Designing a minibinder for a tetratricopeptide repeat protein

A surface that mixes nonpolar and charged side chains poses a chemical problem: a binder has to cover the greasy patches without cutting charged groups off from water or a polar partner. The target here, a tetratricopeptide repeat protein from Pseudomonadota, presents such a site, with leucines and phenylalanines among serines, acids and arginine on a mostly helical surface.

Target sequence: MTHPNSPASHIPSDFLLGSELASLGRFDEAEAAFANAVLVAPGFHLARYQLGLLQFSSGRASAALVTWQPLLLLADAQPLVHFVQGFTALAHDDLATARTHFNTGLARESDNPAVASDIRQVLARMDEIPVAPTTSTHDGDAANHVLLANYGKPGTLH

Starting binder, 63 residues: SEEELEKEMKEMEKAFEKRVKEFEEELKKKGASPIERIKAFIAFLPFSIFKIYFQILKQNSKQ

Predicted structure:
Amino acid sequence: MTHPNSPASHIPSDFLLGSELASLGRFDEAEAAFANAVLVAPGFHLARYQLGLLQFSSGRASAALVTWQPLLLLADAQPLVHFVQGFTALAHDDLATARTHFNTGLARESDNPAVASDIRQVLARMDEIPVAPTTSTHDGDAANHVLLANYGKPGTLH
Amino acid sequence: SEEELEKEMKEMEKAFEKRVKEFEEELKKKGASPIERIKAFIAFLPFSIFKIYFQILKQNSKQ
Repeated sequence: MTHPNSPASHIPSDFLLGSELASLGRFDEAEAAFANAVLVAPGFHLARYQLGLLQFSSGRASAALVTWQPLLLLADAQPLVHFVQGFTALAHDDLATARTHFNTGLARESDNPAVASDIRQVLARMDEIPVAPTTSTHDGDAANHVLLANYGKPGTLH
Repeated sequence: SEEELEKEMKEMEKAFEKRVKEFEEELKKKGASPIERIKAFIAFLPFSIFKIYFQILKQNSKQ
């Protein structure tokens, strides 16, 4: 229930736009908005984090890893470092490693309850997978990419 | 009013939950594994941040 540390006046407008668009399922438009927010304010770590999340969820994990690289230079005490490492492990279907990183980040998170809530939701879904699930890679990532690309698309130019 | 803001937030949350549920059900129909569905769900996470800033902006505009 803590208020965010960042005043709203320091938030790039494209970050807020991207967040709203993603919530509506307009993921291609959201990605473009987040990319512009990163370009305009490269030190605004949340925009870079969110951009990588959209790249990751659309099946472009390699692009997400590139996008996230500057975040991995942050101090180990920063929760975002651990969350990115968790998503990196998840990209390789390594649930145990992902869970460890997510929990490490949560133990350090005190300033961003929204991000902490997000990570807990991901963990809860991971915990619903039956014991010893297959962690092998298969074509499901491509199917997610196609579906996300078309979900909620308004048909307008970007 | 504060009552109107709370109602607006609840309507946003209800609409969002419906979109996520429909999306996840579609992936299950297409045979997406539990891991694949988690990866796709991650695209919706920006809603949590949007909610916080929407609430802050509404509170500041009422001051």

The binder makes most of its contacts through its second helix, from P34 to Y53, while its first helix contributes F16, R19, F23, E24 and L27. Each step modifies the parent, meaning the best design so far, and is judged against it. All structures and effects described here are computed predictions, and none has been confirmed by experiment.

1. R19A/E36Q is expected to reduce affinity. In the parent, binder R19 on the first helix hydrogen-bonds to the backbone of target S23 and lies against target L24, whereas alanine keeps neither contact. Binder E36, on the second helix, only grazes target G140 and N144, and glutamine finds no lasting partner. Losing the arginine is the likelier cause, though the paired changes leave this open.

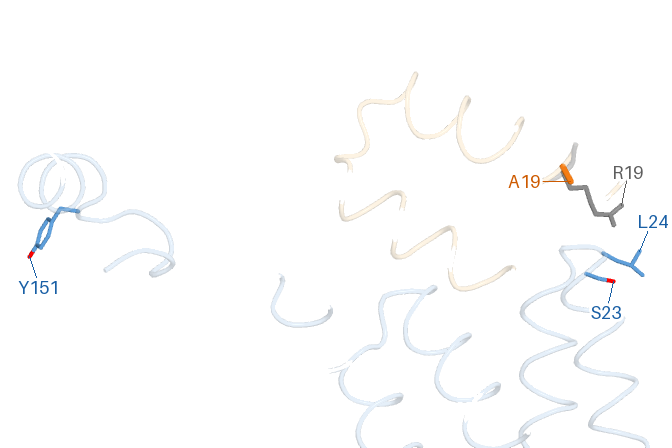
R19A beside target S23, L24 and Y151, with the old side chain in gray, the new one in orange and target residues in blue. Each close-up shows one of several predicted models, with close polar atoms joined by dashes; the discussion ignores those that don't recur across predictions.

2. F47Q is predicted to be harmful. The ring of binder F47, on the second helix, rests on target S23; glutamine meets target F27 instead, and the binder shifts. Binder P46 gains target L54 and S57, but binder F16 and R19 lose their hold around target S23 and L24. The ring may help seat both helices over this patch.

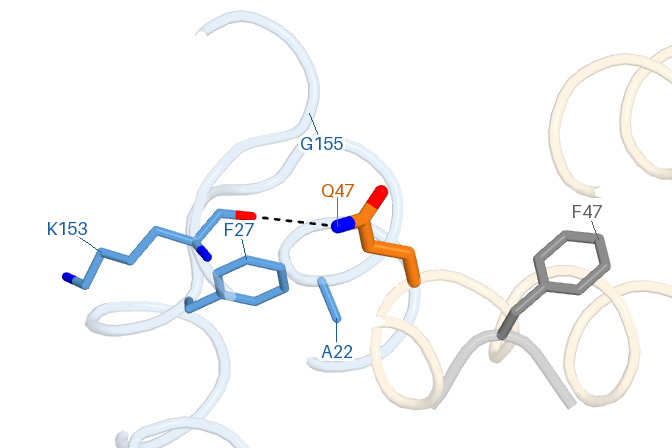
F47Q with target A22, F27, K153 and G155, the old binder superimposed on the new pose.

3. R37S/L57R is expected to give a weaker binder. Both positions are on the second helix. Neither arginine nor serine at 37 engages the target consistently, and the light touch of binder L57 on target A8 and L16 disappears with arginine. Such marginal contacts do not readily explain the result.

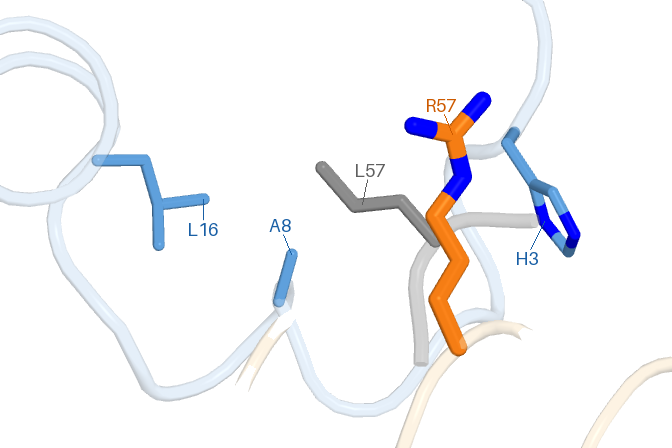
L57R with target H3, A8 and L16.

4. F23I is predicted to be severely damaging. Binder F23, on the first helix, lies against target Y151, while isoleucine makes no persistent contact. Binder R19 also loses its hydrogen bond to the target S23 backbone and now touches target G25. The shorter, branched side chain probably lacks the ring's reach and may alter how the helix sits.

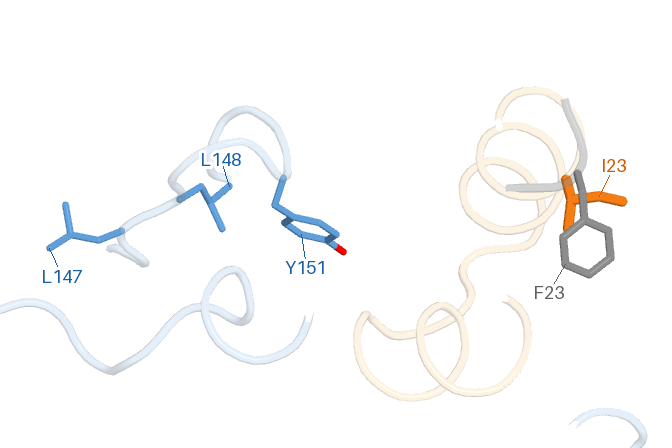
F23I with target L147, L148 and Y151.

5. F41W is expected to enhance affinity. On the binder's second helix, phenylalanine contacts target Q121 and R125; tryptophan keeps both and adds target V122. The larger indole plausibly covers more nonpolar surface on this target helix, outweighing the lost contact between binder P34 and target I129. The F41W design becomes the parent.

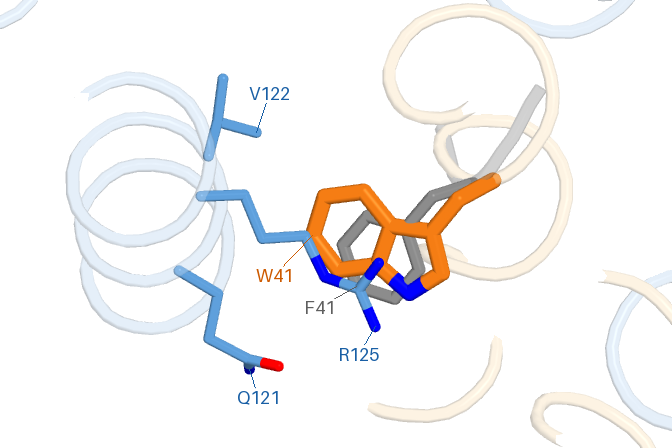
F41W with target Q121, V122 and R125.

6. K39F is expected to reduce affinity sharply. Binder K39, on the second helix, lies along target F56, forms a salt bridge with target D93 and hydrogen-bonds through its backbone to target S57. Phenylalanine touches target F56 and L90 but keeps neither polar link. Binder I42 gains target S57, while binder I35 loses target L90, D93 and L95. The ring seems both to sacrifice a charge pair and to disturb its neighbour.

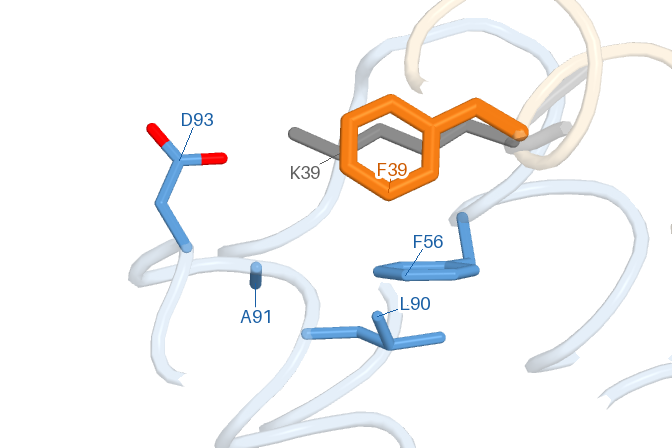
K39F with target F56, L90, A91 and D93.

7. R19G is predicted to be very harmful. Without a side chain, binder position 19 loses the hydrogen bond to the target S23 backbone and the contact with target L24. The backbone bond from binder K39 to target S57 also goes. This single change supports a role for the arginine, though glycine may additionally loosen the first helix.

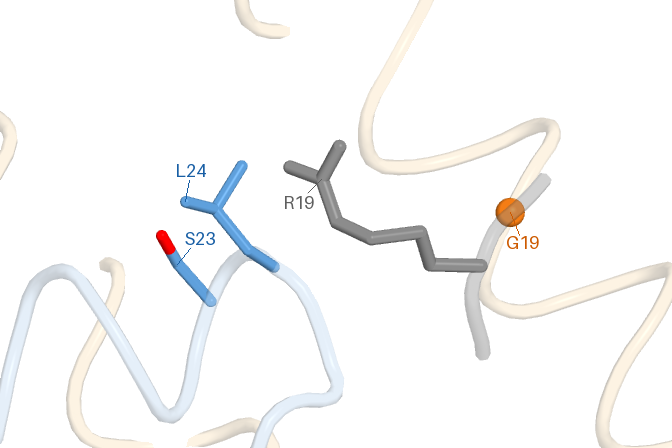
R19G with target S23 and L24.

8. The R19F/E24A variant is expected to be a much weaker binder. It removes charged groups from the first helix: binder R19, which bonds to the target S23 backbone, and binder E24, which pairs with target R125. The variant cannot be placed reliably on the target, so its contacts are unknown. Neither new side chain can supply those polar links, but each change's share of the loss is unresolved.

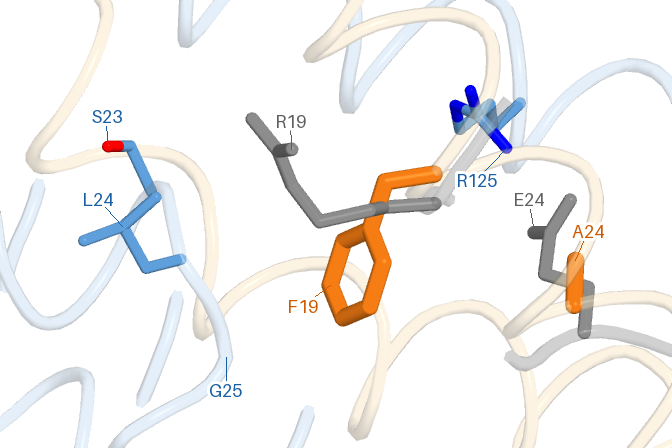
R19F/E24A with target S23, L24, G25 and R125.

9. F16W is predicted to be highly damaging. Either ring at this first-helix position rests on target S23, so the differences lie elsewhere. Binder I49 gains target Q50 and V115, binder F44 loses target G25, and the backbone of binder K39 releases target S57. The extra bulk finds no new partner and may nudge the second helix out of position.

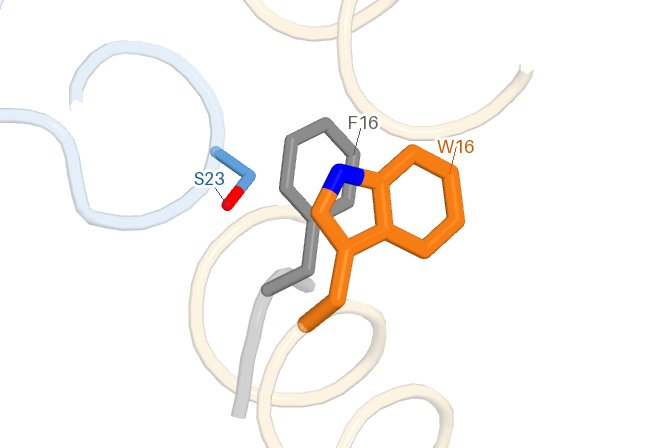
F16W with target S23.

10. V20I is expected to reduce affinity greatly. Valine and isoleucine alike only brush target R125 from the binder's first helix. Yet binder F44 loses target S23 and G25, and binder K39 loses its backbone bond to target S57. The local contact explains little; perhaps the added carbon alters how the binder's helices fit together.

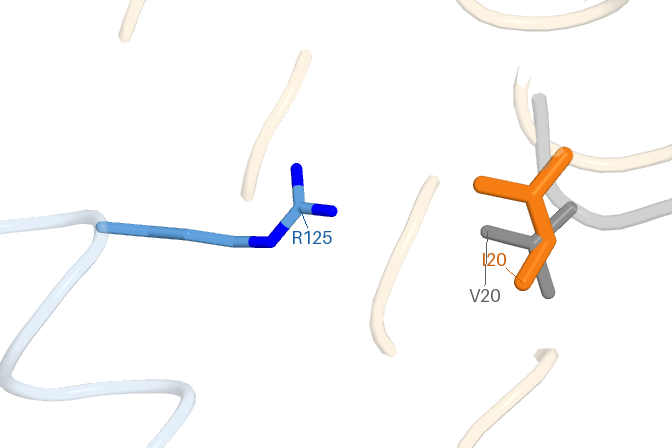
V20I with target R125.

11. S48M is predicted to be harmful. The hydroxyl of binder S48, on the second helix, hydrogen-bonds to target D118, and methionine trades this for contact with target A114. Binder P34 regains target I129, but binder F44 parts from target S23 and G25, and binder K39 loses its bond to target S57. A small donor appears to suit the aspartate better than a long nonpolar chain.

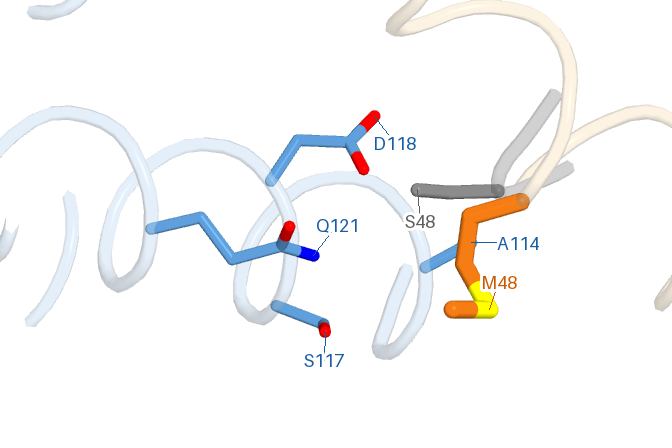
S48M with target A114, S117, D118 and Q121.

12. I49Q/F50Y is predicted to be advantageous. On the second helix, binder position 49 keeps target F15 and exchanges target A114 for L46. Tyrosine at 50 retains the ring's contacts with target S19 and E20, adds target L16 and hydrogen-bonds to E20. Binder Y53 also gains target F15. Giving the glutamate a hydroxyl partner is an attractive explanation, but neither change is tested alone. Both join F41W in the new parent.

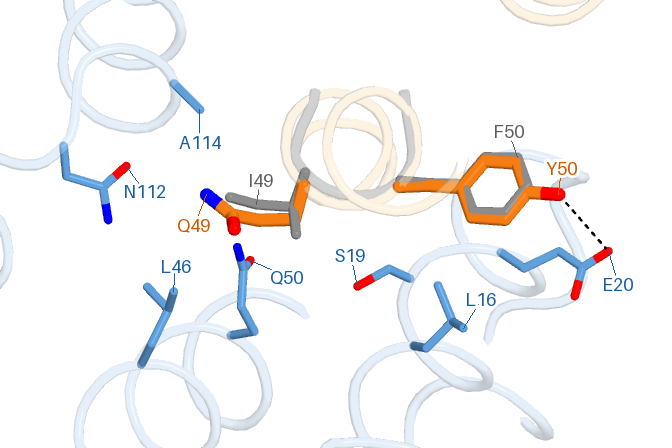
I49Q/F50Y with target L16, S19, E20, L46, Q50, N112 and A114.

13. F23M/F44Y is expected to yield a far weaker binder. In this parent, binder F23 touches target F27, a contact that methionine does not keep. Binder F44, on the second helix, spans target S23, G25 and F27, whereas tyrosine retains only F27. The hydrogen bond from binder Y50 to target E20 is also lost. The loss at 23 echoes step 4, although a poorly fitting hydroxyl at 44 could contribute.

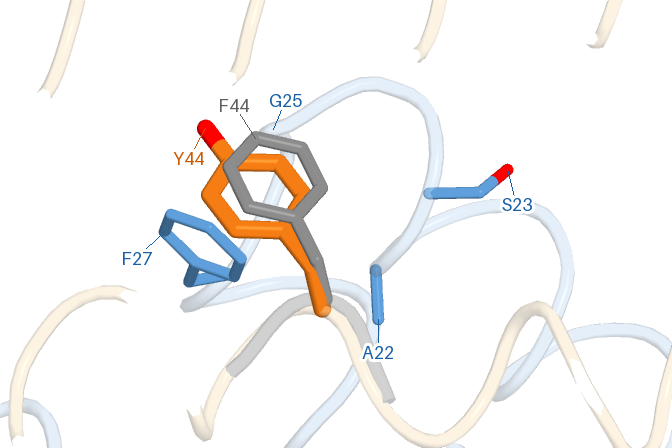
F44Y with target A22, S23, G25 and F27.

14. E8M/I38L is predicted to be strongly damaging. Binder position 8, on the first helix, has no regular partner on the target before or after. On the second helix, leucine at 38 keeps target R125 and M126 but swaps target I129 for L90. Binder P34 and I52 gain target P130 and A114, respectively, while binder F23 loses target F27 and binder K39 loses its hydrogen bonds to target S57 and L90. Altered branching at 38 may reseat the helix, though an effect of E8M cannot be excluded.

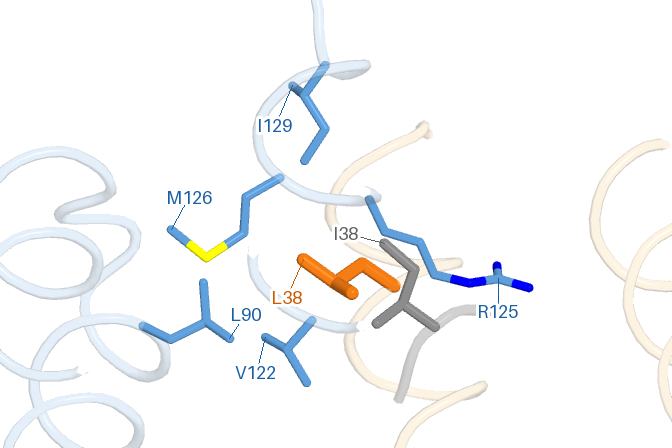
I38L with target L90, V122, R125, M126 and I129.

15. P34T is predicted to be tolerated, leaving expected affinity about unchanged. Near the start of the binder's second helix, threonine meets target I129 as proline does. Binder I35 loses target L95 and binder I38 loses target M126, apparently at little net cost. With no clear gain, the parent keeps P34.

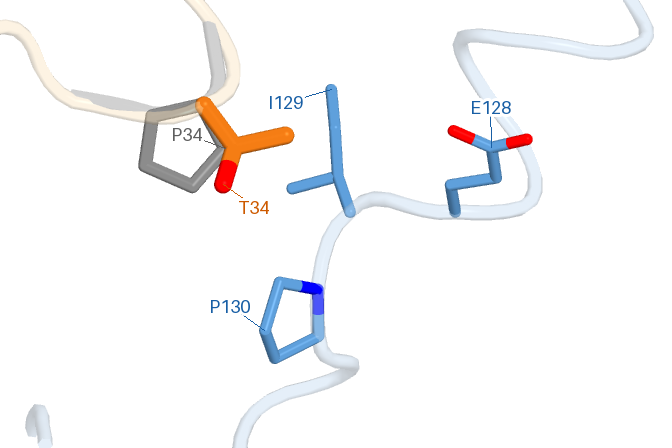
P34T with target E128, I129 and P130.

16. K39Q/A43V is expected to reduce affinity severely. In the parent, binder K39 pairs with target D93, lies on target F56 and hydrogen-bonds to the target L90 backbone. One turn along, binder A43 touches target F27, and both binder backbones bond to target S57. No trustworthy arrangement emerges for the variant. Loss of the charge would agree with step 6, but crowding by valine is also possible.

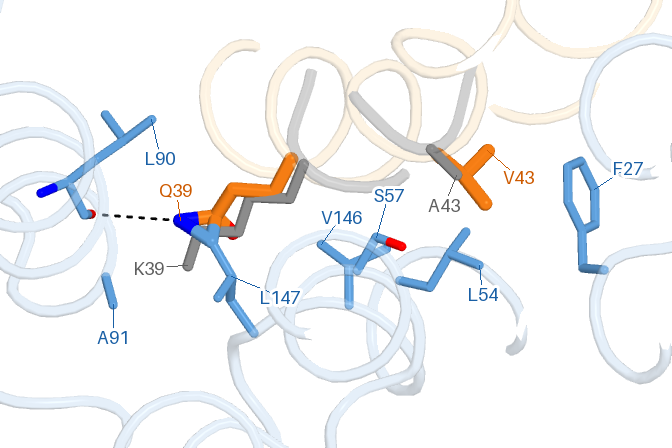
K39Q/A43V with target F27, L54, S57, L90 and A91.

17. P34D/L45K is predicted to be very damaging. The parent's P34 contacts target I129, and its L45, midway along the second helix, lies against target D118. The variant's placement is too uncertain to assign contacts. Lysine might seem a natural partner for D118, but target L53 and V122 are nearby, and either new charge could be costly to bury beside nonpolar residues.

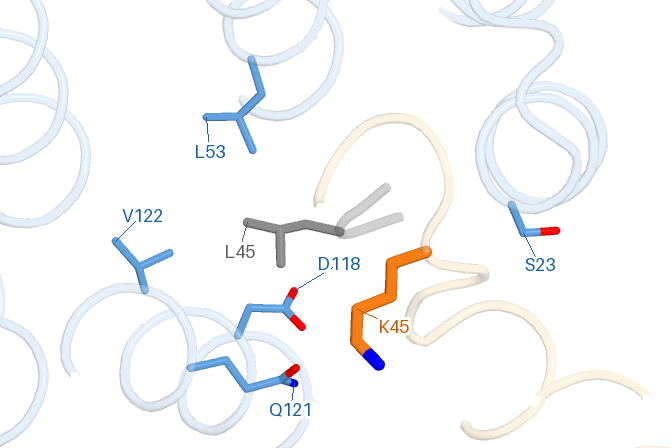
L45K with target S23, L53, D118, Q121 and V122, the variant superimposed on the earlier design's pose.

The best design overall is the parent formed in step 12, carrying F41W/I49Q/F50Y. It is expected to be a much stronger binder than the starting design, and its interface is predicted with confidence.

Final sequence: SEEELEKEMKEMEKAFEKRVKEFEEELKKKGASPIERIKAWIAFLPFSQYKIYFQILKQNSKQ

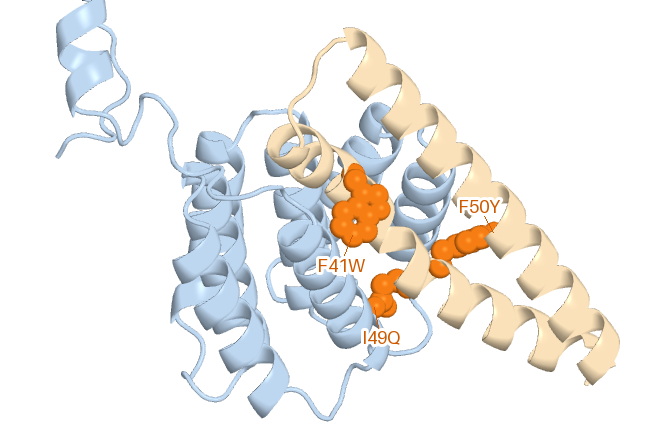
The whole final complex, with the target in pale blue, the binder in pale orange and the side chains that differ from the start as orange spheres.

For this target, the predictions favor a largely nonpolar helical face with polar groups placed opposite the target's charges. The binder's second helix carries most of the interface. At its centre, binder I42 meets target L53, F56 and F87, and binder P46 meets target S19, A22, F34 and Q50, although neither is varied here. Tryptophan is preferred to phenylalanine at binder position 41, where it reaches target V122. Phenylalanines at binder positions 16, 23, 44 and 47 cover the target's S23 to F27 patch, and the favored design also keeps isoleucine at 38, a small alanine at 43 and leucine at 45.

Among polar groups, the predictions favor binder R19 against the target S23 backbone, binder K39 against target D93, and the small hydroxyl of binder S48 against target D118. Binder Q49 and Y50 are favored as a pair, with the tyrosine bonding to target E20. Binder E24 pairs with target R125, though its separate value is untested.

The changes to avoid, by these predictions, are those that strip away the polar links at binder positions 19, 39 and 48, remove the rings at 23 or 47, or add bulk at 16 or 20. Position 34 accepts threonine, but charging it together with 45 is disfavored. Chemical similarity alone is a poor guide: the same phenylalanine-to-tryptophan change is predicted to be helpful at 41, where the larger ring finds more target surface, and very harmful at 16, where it finds no new partner.